Fitting a minibinder to the CUB domain of PDGF-C

The surface we are looking at is a patch of loops on the CUB domain of platelet-derived growth factor C from the gecko Gekko japonicus. It mixes charged, polar and aromatic side chains, and a helical minibinder of 64 residues lies across it. All structures here are modelled, so read every effect on binding as a prediction, not a measurement.

The target sequence: HEKIITVSANGSIHSPKFPYTYPRNTVLVWRLVAIEENVLIQLTFDERFGLEDPEDDICKYDFVEVEEPSDGSILGRWCGSTAVPGKQISKGNQIRIRFVSDEYFPSEPGFCIHYTLL

The starting binder: QSYREEMEKLMPRLERKAAKGKVTAETFEELEKFAEEKLNEKDREEFLARLKALRAKVEALAAQ

In silico complex, binder last:
Amino acid sequence: HEKIITVSANGSIHSPKFPYTYPRNTVLVWRLVAIEENVLIQLTFDERFGLEDPEDDICKYDFVEVEEPSDGSILGRWCGSTAVPGKQISKGNQIRIRFVSDEYFPSEPGFCIHYTLL
Amino acid sequence: QSYREEMEKLMPRLERKAAKGKVTAETFEELEKFAEEKLNEKDREEFLARLKALRAKVEALAAQ
């Protein structure tokens, strides 16, 4: 189920127990909704980002994904521990983040996303 | 065989984690339990031997 977070100030979301081992078989979805309609939401990933590595450069197992709700486009999908995802900026006052983990090999530390209004 | 095929897919994932130093005894025990509970006797023997070899390699590197 999607968790709606009404955003009026800076804040953060993170995988369960970040920066410690995140749980298996988990799907979490956040929708950030800014109170003001004429603002954008900026996402910055904590440098400690780490999920299970991709296979053939594809995040097949565990990933975090950012989606633009207005058109359904995917701003990015990330996994692994070698690089931190880049800054993301919504096209409007909402943005969706989805975290998925599979049954096997949960990895530390997970992720933490800091959000700010622009 | 669906269980053998599943175990074959898990082995390279474990090997990649082992290469990065991201395995623990619990990680190996998870796959050992899968092999003991799901595989026939021949496949079980094969995969437990493969897991033992990988565990020994990881332990040898950690002792360096």
């Amino acid at each position: 189920h999607e968790k709606i977070i009404t955003v009026s100030a800076n804040g953060s979301i993170h995988s369960p127990k970040f920066p410690y081992t995140y749980p298996r078989n988990t799907v979490l979805v956040w929708r950030l909704v800014a109170i003001e309609e004429n603002v954008l939401i900026q996402l910055t990933f904590d440098e400690r980002f780490g999920l299970e590595d991709p296979e053939d450069d594809i995040c097949k197992y565990d990933f975090v994904e950012v989606e633009e709700p207005s058109d359904g486009s995917i701003l990015g999908r990330w996994c692994g521990s070698t690089a931190v995802p880049g800054k993301q900026i919504s096209k409007g006052n909402q943005i969706r983040i989805r975290f998925v983990s599979d049954e096997y090999f949960p990895s530390e530390p997970g992720f933490c996303i800091h959000y700010t209004l622009l | 065989q669906s269980y053998r095929e599943e175990m074959e897919k898990l082995m390279p994932r474990l090997e990649r984690k082992a290469a990065k130093g991201k395995v623990t005894a619990e990680t190996f025990e998870e796959l050992e339990k899968f092999a003991e509970e799901k595989l026939n006797e021949k496949d079980r023997e094969e995969f437990l031997a493969r897991l033992k070899a990988l565990r020994a390699k990881v332990e040898a590197l950690a002792a360096q």

The binder reaches the target with its first two helices and the loop between them. We compare each trial with the baseline, the best design up to that point.

The first trial is E6G, and predicted affinity is lower. In helix 1, the binder's E6 donates or accepts a hydrogen bond at the target's Y104, and with glycine there the complex cannot be placed with confidence. Glycine removes the side chain and tends to loosen a helix, and either could matter.

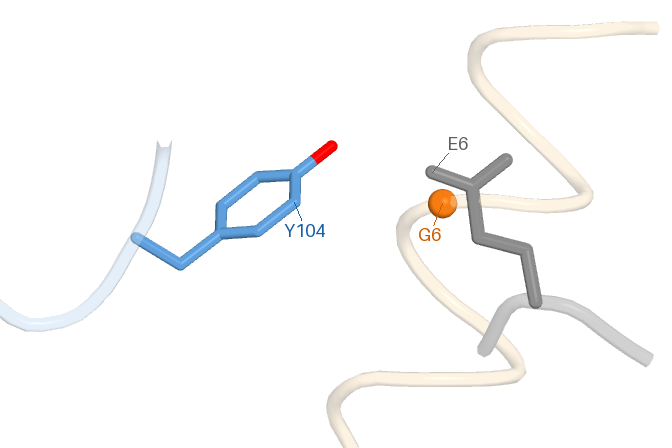
E6G beside target Y104, with the old side chain gray, the new one orange and target residues blue. Throughout, dashed lines are the polar contacts of just the one model drawn; only those that persist from model to model count as bonds in the text.

Trial 2 pairs K22F with L31M, and computed binding is about the same. The binder's loop gives up a hydrogen bond to target S81 for a ring that only grazes S81 and D53. In helix 2, methionine keeps leucine's contact with target F105 and also reaches Y104. A small loss and gain may cancel, and we keep neither replacement.

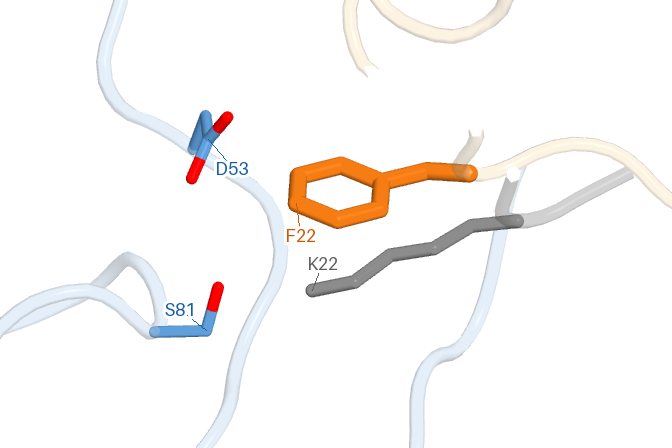
K22F with target D53 and S81.

With R13A and K20H, the modelled interface deteriorates. In the baseline, binder R13 forms salt bridges with target E52 and D102 while resting against Y61 and F105, and binder K20 pairs with target D53. The variant has no reliable placement, plausibly because it gives up two positive charges facing acidic loops.

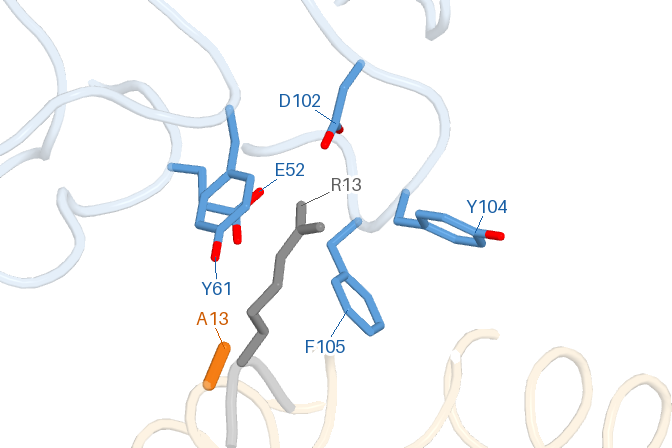
R13A laid onto the earlier design's pose, with target E52, Y61, D102, Y104 and F105.

Trial 4, L10W with R13S, brings a predicted loss. Binder L10 had nestled against target Y104 and F105, and now the docking is uncertain. Tryptophan may crowd those rings, while serine lacks arginine's reach and charge, but we cannot separate the two effects.

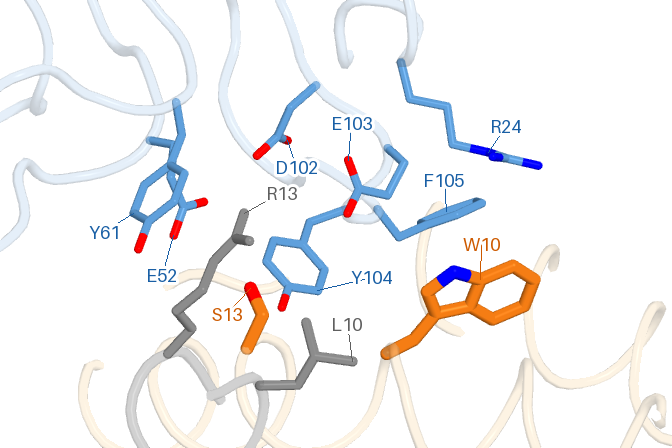
R13S and L10W among target R24, E52, Y61, D102, E103, Y104 and F105.

Next comes R13E alone, and computed binding goes down. No dependable pose emerges. The likely reason is repulsion, since a negative charge replaces the positive one that sat between target E52 and D102.

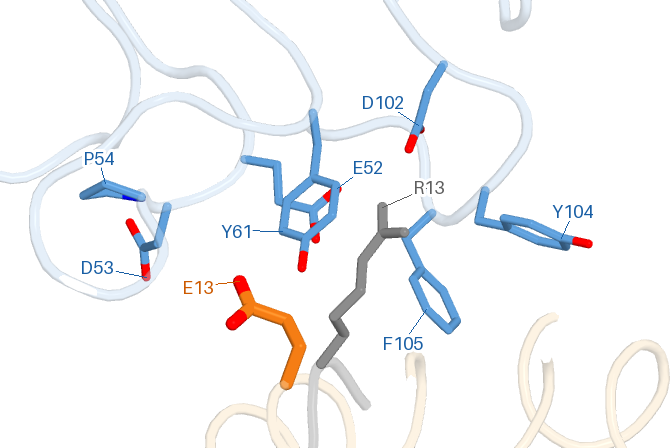
R13E superimposed on the earlier design's pose, near target E52, Y61, D102 and F105.

Trial 6 combines R16K and E30D, a pair predicted to be harmless. Binder position 16 trades its salt bridge with target E55 for a hydrogen bond to the backbone of P54, and the shorter acid at 30 still reaches target R24. Both charges are preserved, which may explain the tolerance. The starting design remains the baseline.

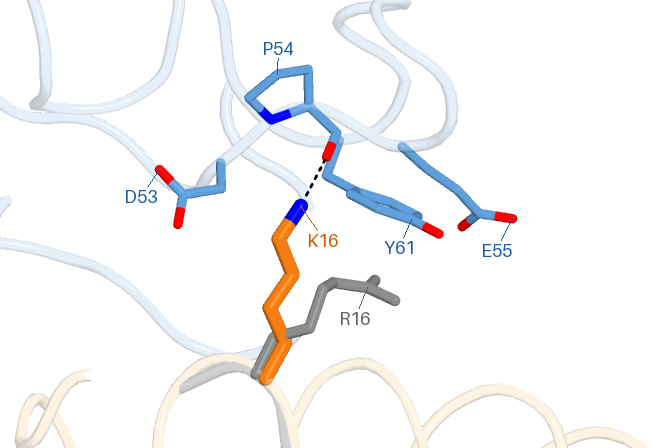
R16K near target D53, P54, E55 and Y61.

Trial 7 combines P12R and E30D, and predicted affinity is higher. Proline had no lasting contact, whereas binder R12 forms a salt bridge with target E55. Binder D30 keeps the bridge to target R24. Elsewhere in the binder, E26 also pairs with R24, L31 gains contact with target Y104, and E6 loses its hydrogen bond. Both the added charge and the removal of a proline from helix 1 could help, though neither replacement is tested alone. Both enter the baseline.

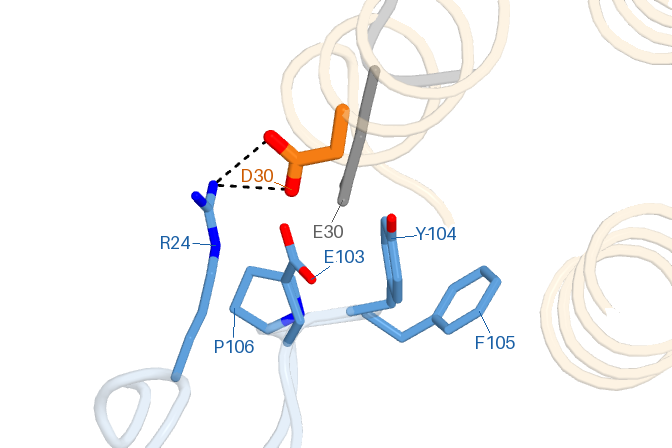
E30D with target R24, E103, Y104, F105 and P106.

K20E with K22L is predicted to be harmful. In this baseline, binder K20 pairs with target D53, and binder K22 with target E108 as well as S81. The variant's position on the target is unresolved. Reversing one charge and removing the other probably suits this acidic edge poorly.

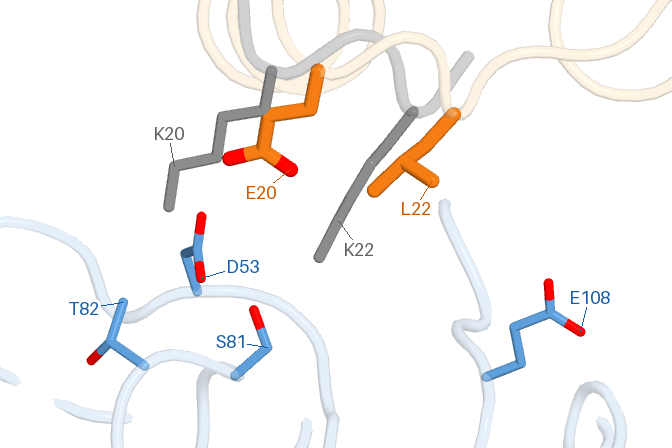
K20E and K22L beside target D53, S81, T82 and E108.

Trial 9 applies R13E to the updated baseline, and the predicted loss is large. Again an acid replaces the partner of target E52 and D102, and again there is no trustworthy pose. The binder's new R12, right next door, apparently cannot stand in for R13.

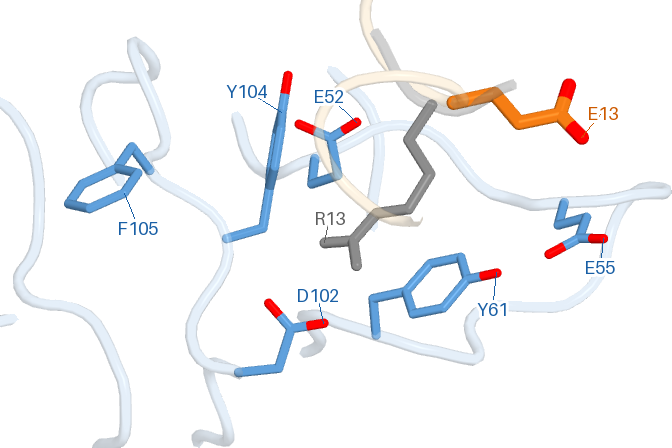
R13E among target E52, E55, Y61, D102, Y104 and F105.

With K17R and V58A, the modelled interface improves. Binder K17 had touched target E52 and F105, hydrogen bonded to S107 and paired with E108. Arginine keeps the F105 and S107 contacts and exchanges the others for hydrogen bonds to the backbone of F105 and P106, a job suited to its several donor groups. Binder R13 also gains a bond to the backbone of target Y104. Position 58, in helix 3, makes no steady contact either way, so R17 is the likelier contributor, although that is unproven. We carry both forward.

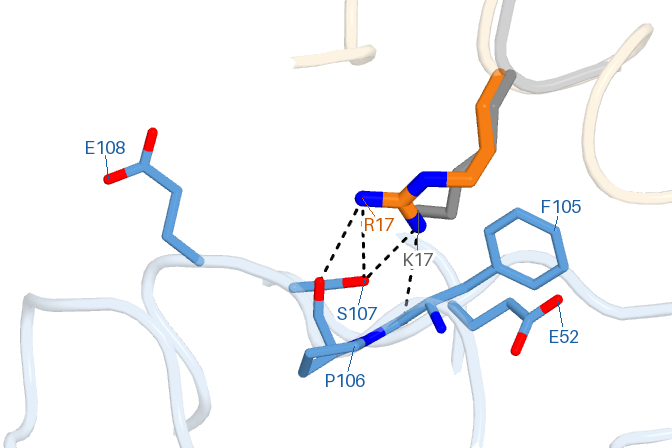
K17R with target E52, F105, P106, S107 and E108.

Trial 11 makes D30E and L31G, and predicted affinity is lower. Binder E30 keeps the bridge to target R24 and adds packing and a backbone hydrogen bond at F105. Glycine, however, loses leucine's contacts with target Y104 and F105, and binder E6 now sits near the like-charged target E103. Lost packing, perhaps with a weaker helix 2, seems to outweigh the additions.

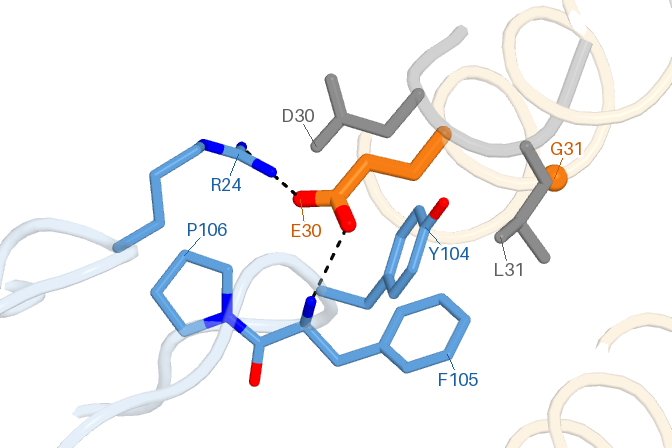
D30E and L31G near target R24, Y104, F105 and P106.

The single replacement K9E gives a predicted gain. Lysine had no stable partner on the target, but glutamate lies against Y61 and hydrogen bonds to it. So even on a largely acidic surface, an acid can be useful where it finds a local donor. E9 joins the baseline.

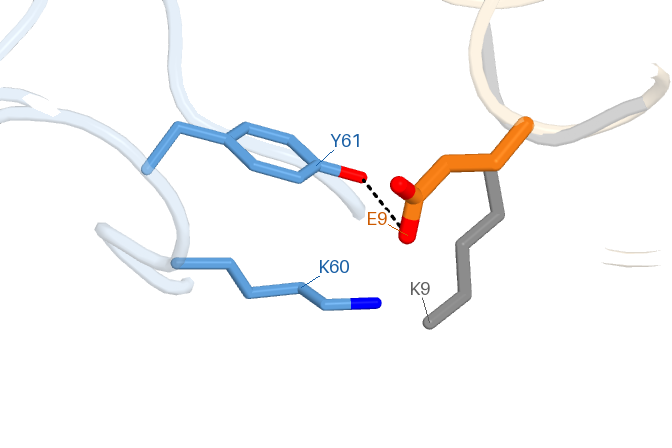
K9E beside target K60 and Y61.

In trial 13, R13P with K20M, computed binding goes down sharply. Neither new side chain can make the baseline's salt bridges to target E52, D102 and D53, and proline probably disrupts helix 1 as well. The variant cannot be docked convincingly, so this reasoning rests on the old contacts.

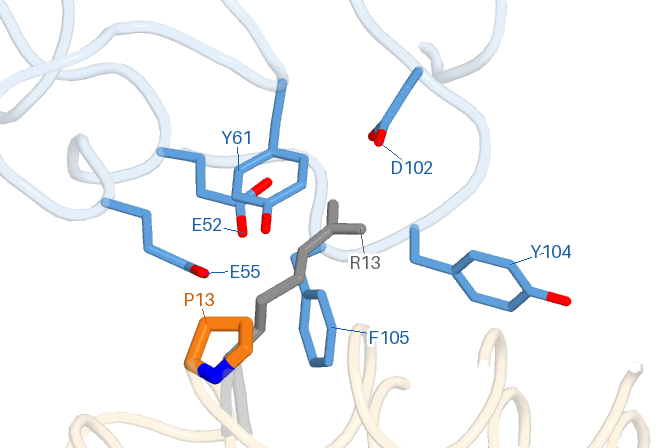
R13P laid onto the earlier design's pose, with target E52, E55, Y61, D102, Y104 and F105.

R12L, on its own, is predicted to be harmful. The salt bridge to target E55 disappears, leucine finds no lasting contact, and binder R16 stops packing against E55. Since leucine is comfortable in a helix, this suggests that R12 offers more than simply not being proline.

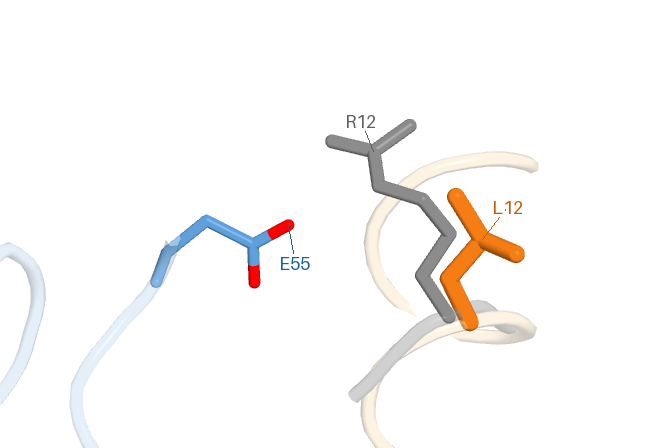
R12L and target E55.

Trial 15 introduces E6R and T27D, and computed binding goes up. Binder E6 had no steady partner by now, whereas R6 lies against target Y104. Binder D27 touches target F105, as threonine did. Elsewhere, binder K20 adds packing against target D53, but the binder loses E9's hydrogen bond to Y61, R17's bond to the F105 backbone and F34's contact with Y104. Arginine against an aromatic ring is often favorable, yet these mixed changes do not clearly explain the result. Both replacements are kept.

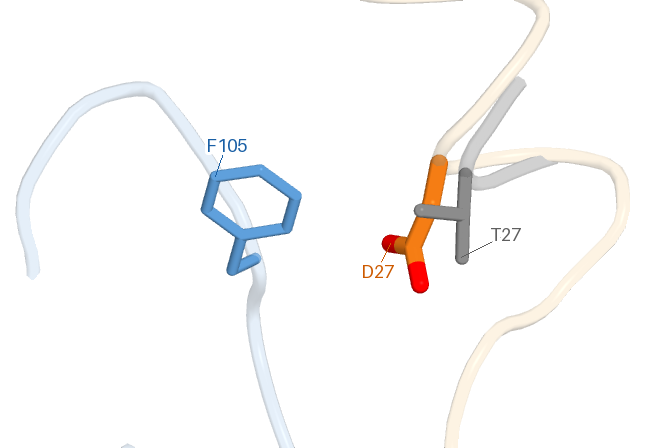
T27D next to target F105.

With E9K and L31V, the modelled interface deteriorates. Lysine at binder position 9 loses the contact with target Y61, and the shorter valine touches target F105 but no longer Y104. Both changes reduce the covering of aromatic rings, and either could contribute.

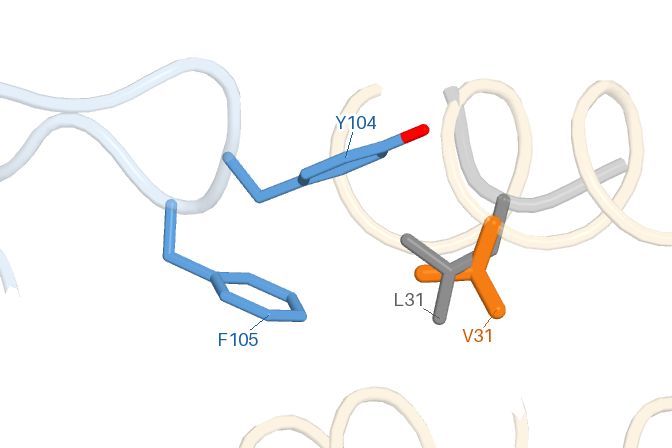
L31V with target Y104 and F105.

Trial 17 makes R13Y and D27L, and predicted affinity is much lower. The baseline had R13 bridging target E52 and D102 and D27 against target F105, while the variant has no settled pose. Tyrosine offers bulk without positive charge, which probably fails those acids. Leucine's share is unknown.

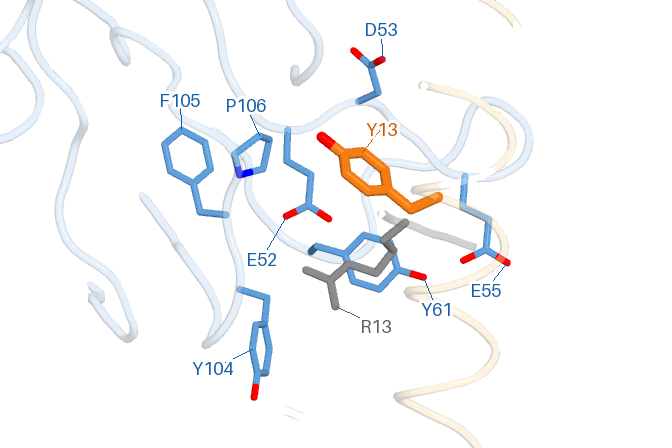
R13Y among target E52, D53, E55, Y61, Y104, F105 and P106.

The best design is therefore the one from trial 15, carrying E6R, K9E, P12R, K17R, T27D, E30D and V58A. Its predicted affinity is far higher than the starting binder's, and its interface is modelled with confidence.

Its sequence: QSYRERMEELMRRLERRAAKGKVTAEDFEDLEKFAEEKLNEKDREEFLARLKALRAKAEALAAQ

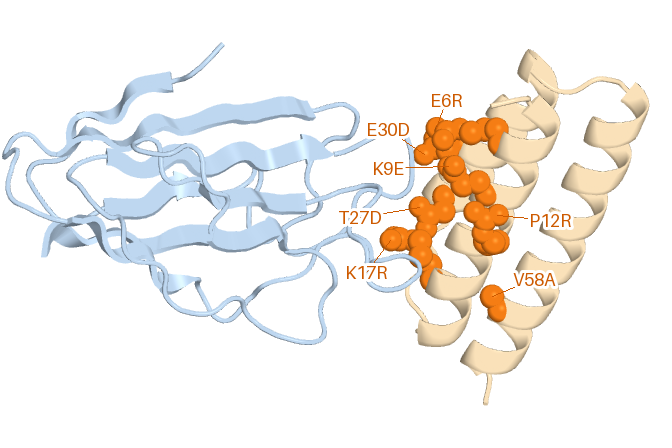
The whole final complex, with the target pale blue, the binder pale orange and side chains that differ from the start as orange spheres.

So what does this target want? The predictions favor long, positive side chains along helix 1, facing the acidic loops. Binder R13 is central, bridging target E52 and D102 while touching Y61 and F105, and every variant that replaces it shows a predicted loss. Binder R12 and R16 meet target E55, binder K20 meets D53, and binder R17 offers hydrogen bonds to P106 and S107.

The predictions also favor covering the target's Y104 and F105, using binder leucines 10, 14 and 31, with R6 and D27 alongside. Acids fit where they have a specific partner, as binder E9 does at target Y61 and binder D30 at target R24. What they suggest avoiding is acidic or neutral side chains at binder positions 13 and 20, loss of the charge at 12, a smaller side chain at 31, and glycine or proline within the contacting helices.